Engineer: The target is Ribonuclease P protein component 2 from Candidatus Bathyarchaeota archaeon, with this sequence: MVKLFRQRYLMFKVVCGKTLSKTEVWKAIVESFRMLLGVLGLSQANLTLIEYDEKKQVGVLRCSHKFLDAVRASLTFINQINNEKANVYSLRVSGTLKTLHEFKAKIAEKL

The starting minibinder is: DFEKYYEAIKSLIKFLSKLIKKVKNKGKRKRLEKIYKELKKKKYNFDKKTIIKIIRIAISILA

Backbone model:
Amino acid sequence: MVKLFRQRYLMFKVVCGKTLSKTEVWKAIVESFRMLLGVLGLSQANLTLIEYDEKKQVGVLRCSHKFLDAVRASLTFINQINNEKANVYSLRVSGTLKTLHEFKAKIAEKL
Amino acid sequence: DFEKYYEAIKSLIKFLSKLIKKVKNKGKRKRLEKIYKELKKKKYNFDKKTIIKIIRIAISILA
């Protein structure tokens, strides 16, 4: 049984030579995480893509707080998506979406 | 990049340390702690596959 009580939201940025779809980004993240922790770890992490802004290439993941460091590592290990060089950077972690949306709005002028 | 790889490995080592603290079996925990200390000493020269294997073992023990 997974405790949803203590979840974390992680905002991330995708840097790639071309614009990637939500589906392409999600598949890459899941595959990277699965390679690190396997199916059992993936099931326990409760990893979910909450939203993805395809124009800005910024998204938000949700996971168990226990797996946050593993999620960060999985994003960092990504070096390509669909055979295109790509990097995925963690921007901000929060217990609430509200904080991340405020943060995104604050940095939007710099994007 | 070597720096990017390095940062990812540091995150995995941190994750592993948290998993080890939750292992109730003292024998298995002590064994994992020994491996954890060796990984920290060799952080530049260790095999990614080995770290992944150890992490997956720790996850399976947490059941």

Analyst: All structures and binding outcomes here are computed predictions, with nothing measured in an assay.

Engineer: What happens with A to Y at position 8 of the binder, together with R to H at position 56?

Analyst: Predicted affinity decreases sharply, and the variant has no reliable placement on the target. In the starting design, A8 in helix 1 nestles against the target's A73, T76 and F77, while R56 in helix 3 hydrogen-bonds to the backbone of target R34 and M35. Tyrosine may be too bulky for position 8, but this pair cannot separate the two effects.

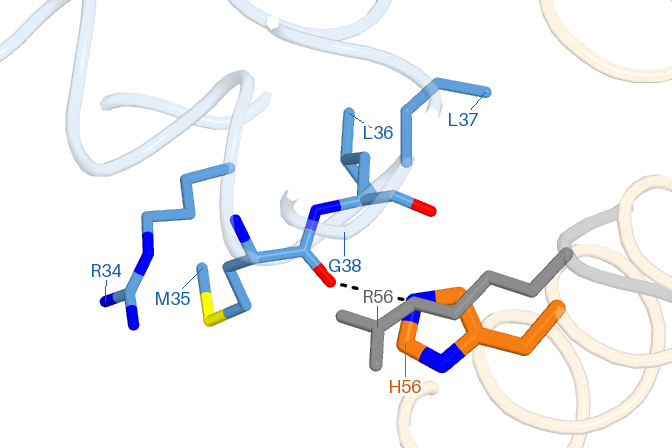
R to H at binder position 56 near target R34, M35 and L37, with the old side chain gray, the new one orange and target residues blue. Each close-up shows one of several predicted models, with close polar atoms joined by dashes; the description keeps to bonds found in a majority of the models.

Engineer: And A to L at position 8 with F to Y at position 15?

Analyst: Again predicted affinity decreases steeply, leaving no trustworthy pose. The binder's F15, in helix 1, normally rests on target L37, F67 and A70. Leucine could crowd position 8, or tyrosine's hydroxyl could be unwelcome in that nonpolar patch. The starting design stays the running best.

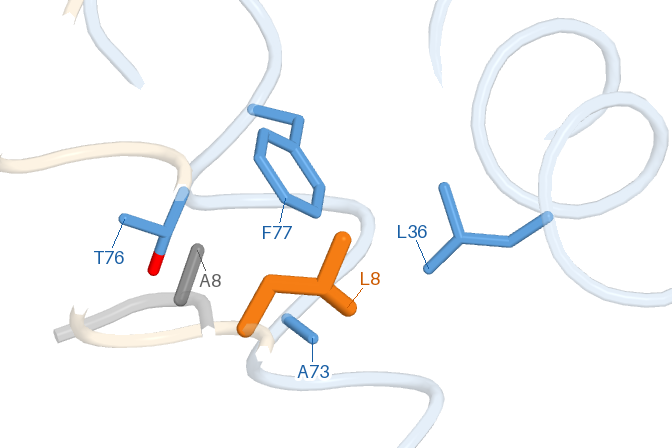
A to L at position 8, laid onto the earlier design's pose, beside target A73, T76 and F77.

Engineer: What about I to M at position 55?

Analyst: Predicted affinity increases, making this the running best. Isoleucine here in helix 3 touches target L37, whereas methionine reaches L36 too, so its longer, flexible chain probably covers those leucines better. Elsewhere, binder K22 gains a hydrogen bond to target H65, and binder L12 loses touch with target F77.

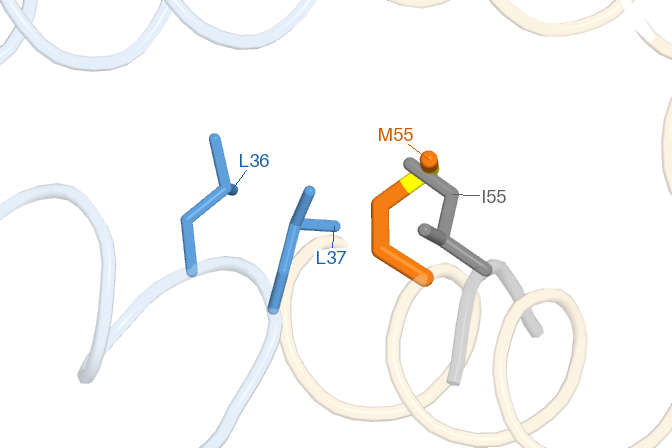
I to M at position 55, with target L36 and L37.

Engineer: How does K to Y at position 14 fare?

Analyst: It brings a decrease in predicted affinity, so K14 stays. Both side chains lie against target D69 from helix 1, and binder I59 even gains contact with target G41. The contacts don't explain the loss, though removing a positive charge beside an aspartate may matter.

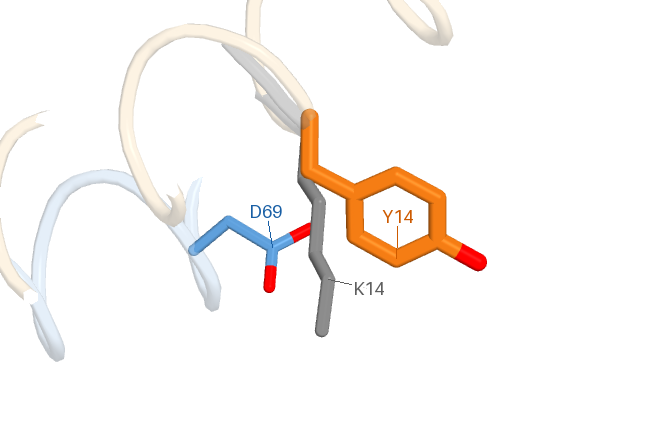
K to Y at position 14, next to target D69.

Engineer: What does R to H at position 56 do by itself?

Analyst: Predicted affinity is about the same, and the running best stands. Histidine hydrogen-bonds to the backbone of target M35 and G38 instead of R34 and M35, and still leans on L37 and G38. That points to Y8 as the trouble in the earlier pair, although that variant lacked M55.

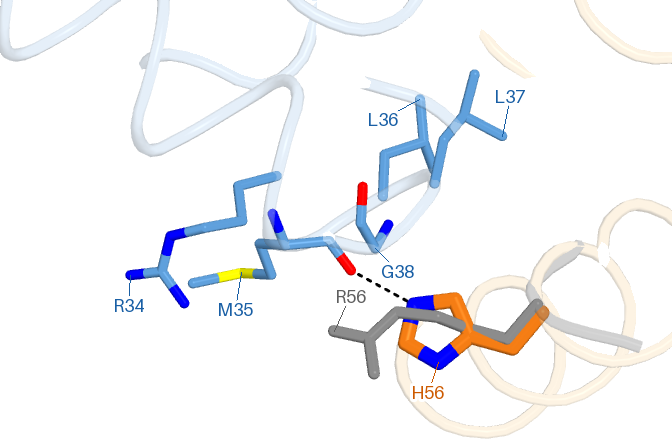
R to H at position 56, alongside target R34, M35, L37 and G38.

Engineer: Suppose we change K to L at position 4.

Analyst: Predicted affinity hardly moves, so the mutation is not kept. From early in helix 1, lysine hydrogen-bonds to target N87 and to the backbone of T76 and I78. Leucine gives those bonds up but lies against T76 and F77, and binder I51 also meets F77. Nonpolar contact may offset the lost bonds.

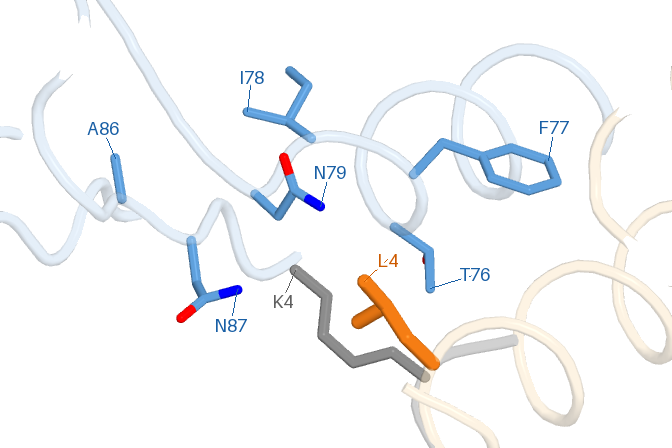
K to L at position 4, with target T76, F77, I78 and N87.

Engineer: And F to L at position 15?

Analyst: There is a large decrease in predicted affinity, with no dependable pose. In the running best, the ring spreads across target K66, F67, D69 and A70. Leucine is hydrophobic too, but smaller and branched, and presumably cannot stand in for that broad, flat face.

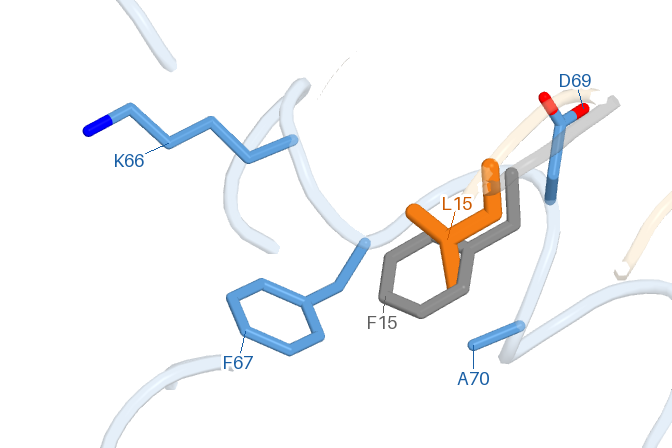
F to L at position 15, facing target K66, F67, D69 and A70.

Engineer: What comes of S to L at position 11?

Analyst: Predicted affinity increases greatly, and this becomes the running best. Serine, in helix 1, touches only target A73, while leucine extends to D69 and R72, likely covering the carbon portions of those charged residues. Binder I51 and I59 also pick up target F77 and G41. The gain comes even though binder K4 lets go of target T76 and I78, and binder K14 now sits near the like-charged target R72.

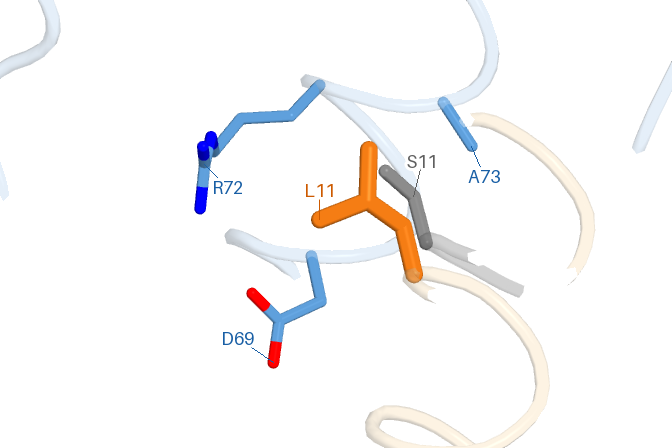
S to L at position 11, with target D69, R72 and A73.

Engineer: How about K to M at position 48?

Analyst: Predicted affinity holds level, and K48 stays. This helix 3 lysine rests on target M35 and F77, and methionine keeps only F77. Binder K4 regains its bonds to T76 and I78, while binder I51, M55 and I59 each lose some contact. The charge at 48 seems dispensable.

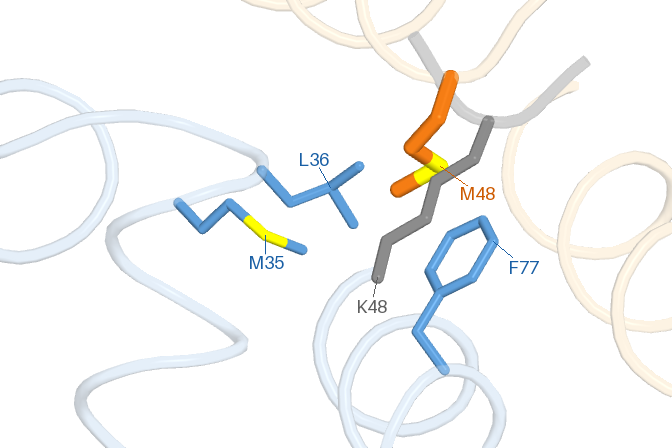
K to M at position 48, near target M35 and F77.

Engineer: What if we put F to E at position 15?

Analyst: Predicted affinity decreases heavily, and the binder finds no convincing placement. The ring that covers target L37, K66, F67 and A70 gives way to a carboxylate, which is probably costly to bury on a largely nonpolar surface close to the acidic D69.

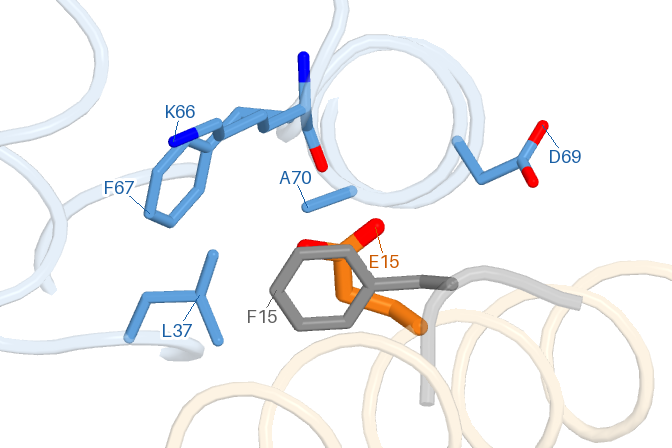
F to E at position 15, among target L37, K66, F67, D69 and A70.

Engineer: Take L to R at position 12 with I to M at position 59.

Analyst: The pair causes a large decrease in predicted affinity, and the pose becomes uncertain. Binder L12, in helix 1, ordinarily sits on target L36 and A73, and I59, late in helix 3, on L40, G41 and F67. A charge forced into the nonpolar site at 12 is a plausible cause, but neither mutation is isolated.

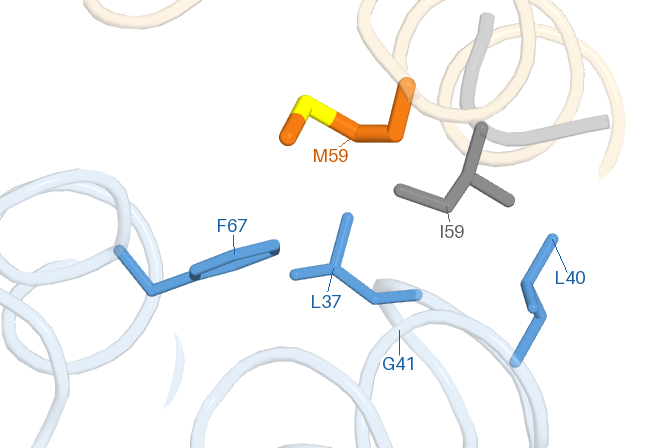
I to M at position 59, with target L37, L40, G41 and F67.

Engineer: And F to M at position 15?

Analyst: Predicted affinity decreases, though less than with leucine or glutamate. Methionine keeps target A70 but loses L37, K66 and F67, and new contacts from binder A8, L12 and L19 don't make up the difference. Its flexibility may let it adapt better than leucine, yet it cannot match the ring's coverage. F15 remains.

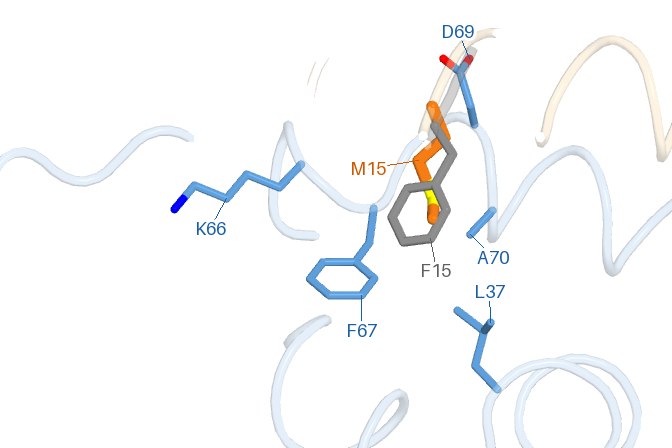
F to M at position 15, opposite target L37, K66, F67 and A70.

Engineer: What does L to N at position 11 give?

Analyst: A decrease in predicted affinity, so L11 stays. Like the original serine, asparagine touches only target A73, giving up D69 and R72. Binder K4 recovers its bonds to T76 and I78, but that is not enough. The site appears to reward nonpolar reach over small polar side chains.

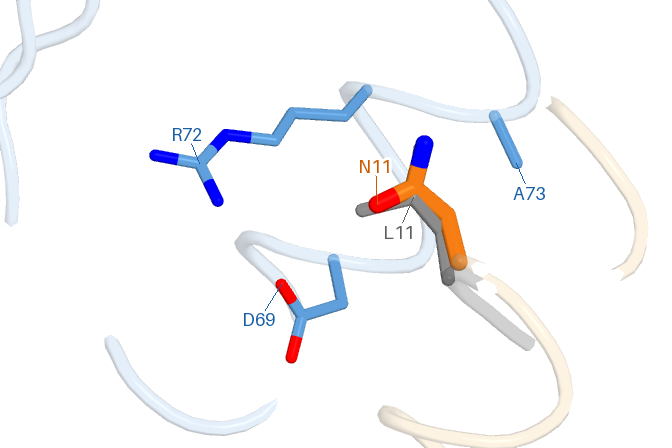
L to N at position 11, beside target D69, R72 and A73.

Engineer: How do I to P at position 59 and A to S at position 63 do together?

Analyst: Predicted affinity increases, and both carry forward in the running best. Proline keeps target L40 and G41, trades F67 for L37, and its backbone hydrogen-bonds to Q44. Proline often disrupts helices, but may be tolerable this near the end of helix 3. At the binder's tail, alanine only grazes L40, and serine grazes L40 and Q44. Binder K4 also regains T76 and I78, while I51 leaves F77. The contacts hint at proline, but credit belongs to the pair.

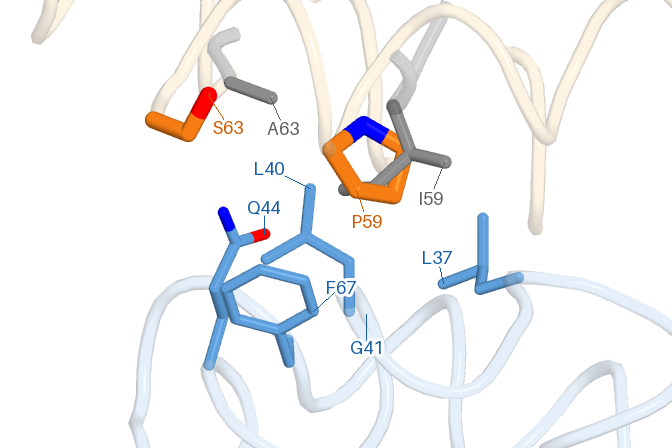
I to P at position 59 and A to S at position 63, with target L37, L40, G41, Q44 and F67.

Engineer: What about K to R at position 14?

Analyst: Predicted affinity is essentially unchanged, so lysine stays. Arginine adds a salt bridge to target D69 but remains close to the positive R72, and binder Y5 loses contact with target F77. Repulsion from R72 may limit what the salt bridge is worth.

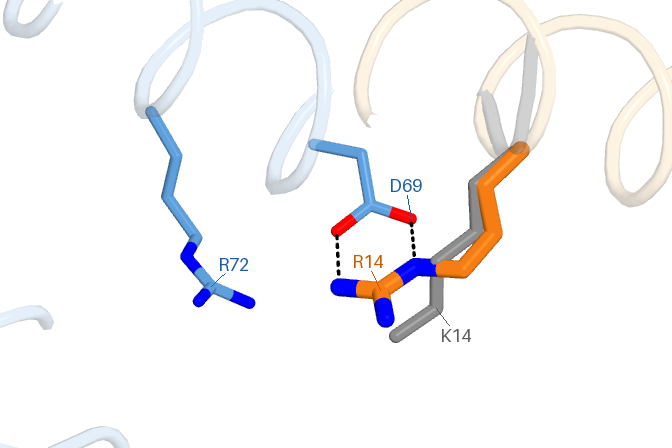
K to R at position 14, near target D69 and R72.

Engineer: And L to F at position 12?

Analyst: Predicted affinity decreases by a wide margin. Leucine fits against target L36 and A73, whereas phenylalanine only brushes L37 and A73. Binder K4 loses hydrogen bonds to target T76 and N79, and binder A8 comes off T76. The ring probably fits poorly and displaces helix 1, so L12 stays.

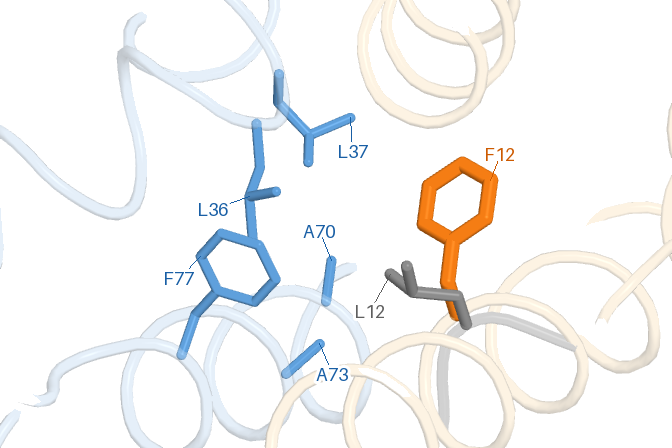
L to F at position 12, with target L36, L37 and A73.

Engineer: What happens with I to F at position 52 and R to Q at position 56?

Analyst: There is no real change in predicted affinity, and neither is kept. In helix 3, F52 reaches target L36 and F77 as well as the M35 that isoleucine touches. Q56 keeps the hydrogen bond to M35's backbone and contact with L37 and G38, but loses the bond to R34. Both mutations could be neutral, or their effects could cancel.

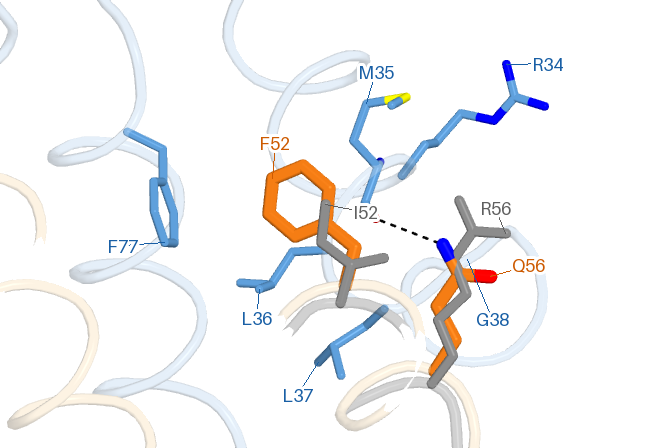
I to F at position 52 and R to Q at position 56, with target R34, M35, L36, L37, G38 and F77.

Engineer: And R to G at position 56?

Analyst: Predicted affinity decreases sharply, so R56 stays. Glycine makes no lasting contact, giving up the bonds to the target's R34 and M35 backbone and the cover over L37 and G38. Binder K22 also loses its bond to target H65. Since histidine and glutamine are tolerated, the position seems to need a sizeable hydrogen-bonding side chain more than a charge. Glycine may also loosen the helix.

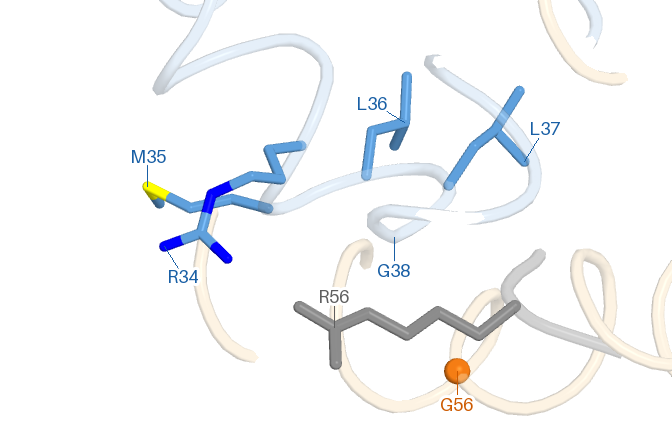
R to G at position 56, beside target R34, M35, L37 and G38.

Engineer: Which design is best overall?

Analyst: The one with S to L at position 11, I to M at position 55, I to P at position 59 and A to S at position 63. Its predicted affinity is far above the start's, and its interface is modelled with confidence. Its sequence is: DFEKYYEAIKLLIKFLSKLIKKVKNKGKRKRLEKIYKELKKKKYNFDKKTIIKIMRIAPSILS

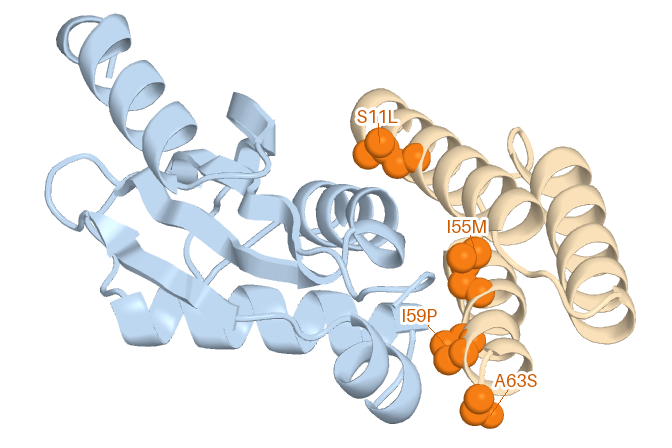
The whole final complex, with the target pale blue, the binder pale orange and the side chains that differ from the start as orange spheres.

Engineer: So what does this target want from a binder?

Analyst: The predictions favor well-fitted nonpolar side chains on helices 1 and 3. Helix 1 does best with phenylalanine at 15 over target L37, F67 and A70, leucine at 12 against L36 and A73, and leucine at 11 reaching R72 and A73. Position 8 probably needs to stay small, although larger residues appear there only in paired mutations.

On helix 3, they favor methionine at 55 over target L36 and L37, a side chain at 56 that can hydrogen-bond to the backbone around M35, and proline at 59 paired with serine at 63, near L40 and Q44. Lysine or arginine suits position 14 beside target D69, while positions 4 and 48 tolerate a nonpolar replacement.

The changes to avoid, going by predicted affinity, are replacing the ring at 15, a bulky ring or possibly a charge at 12, small polar residues at 11, tyrosine at 14 and glycine at 56.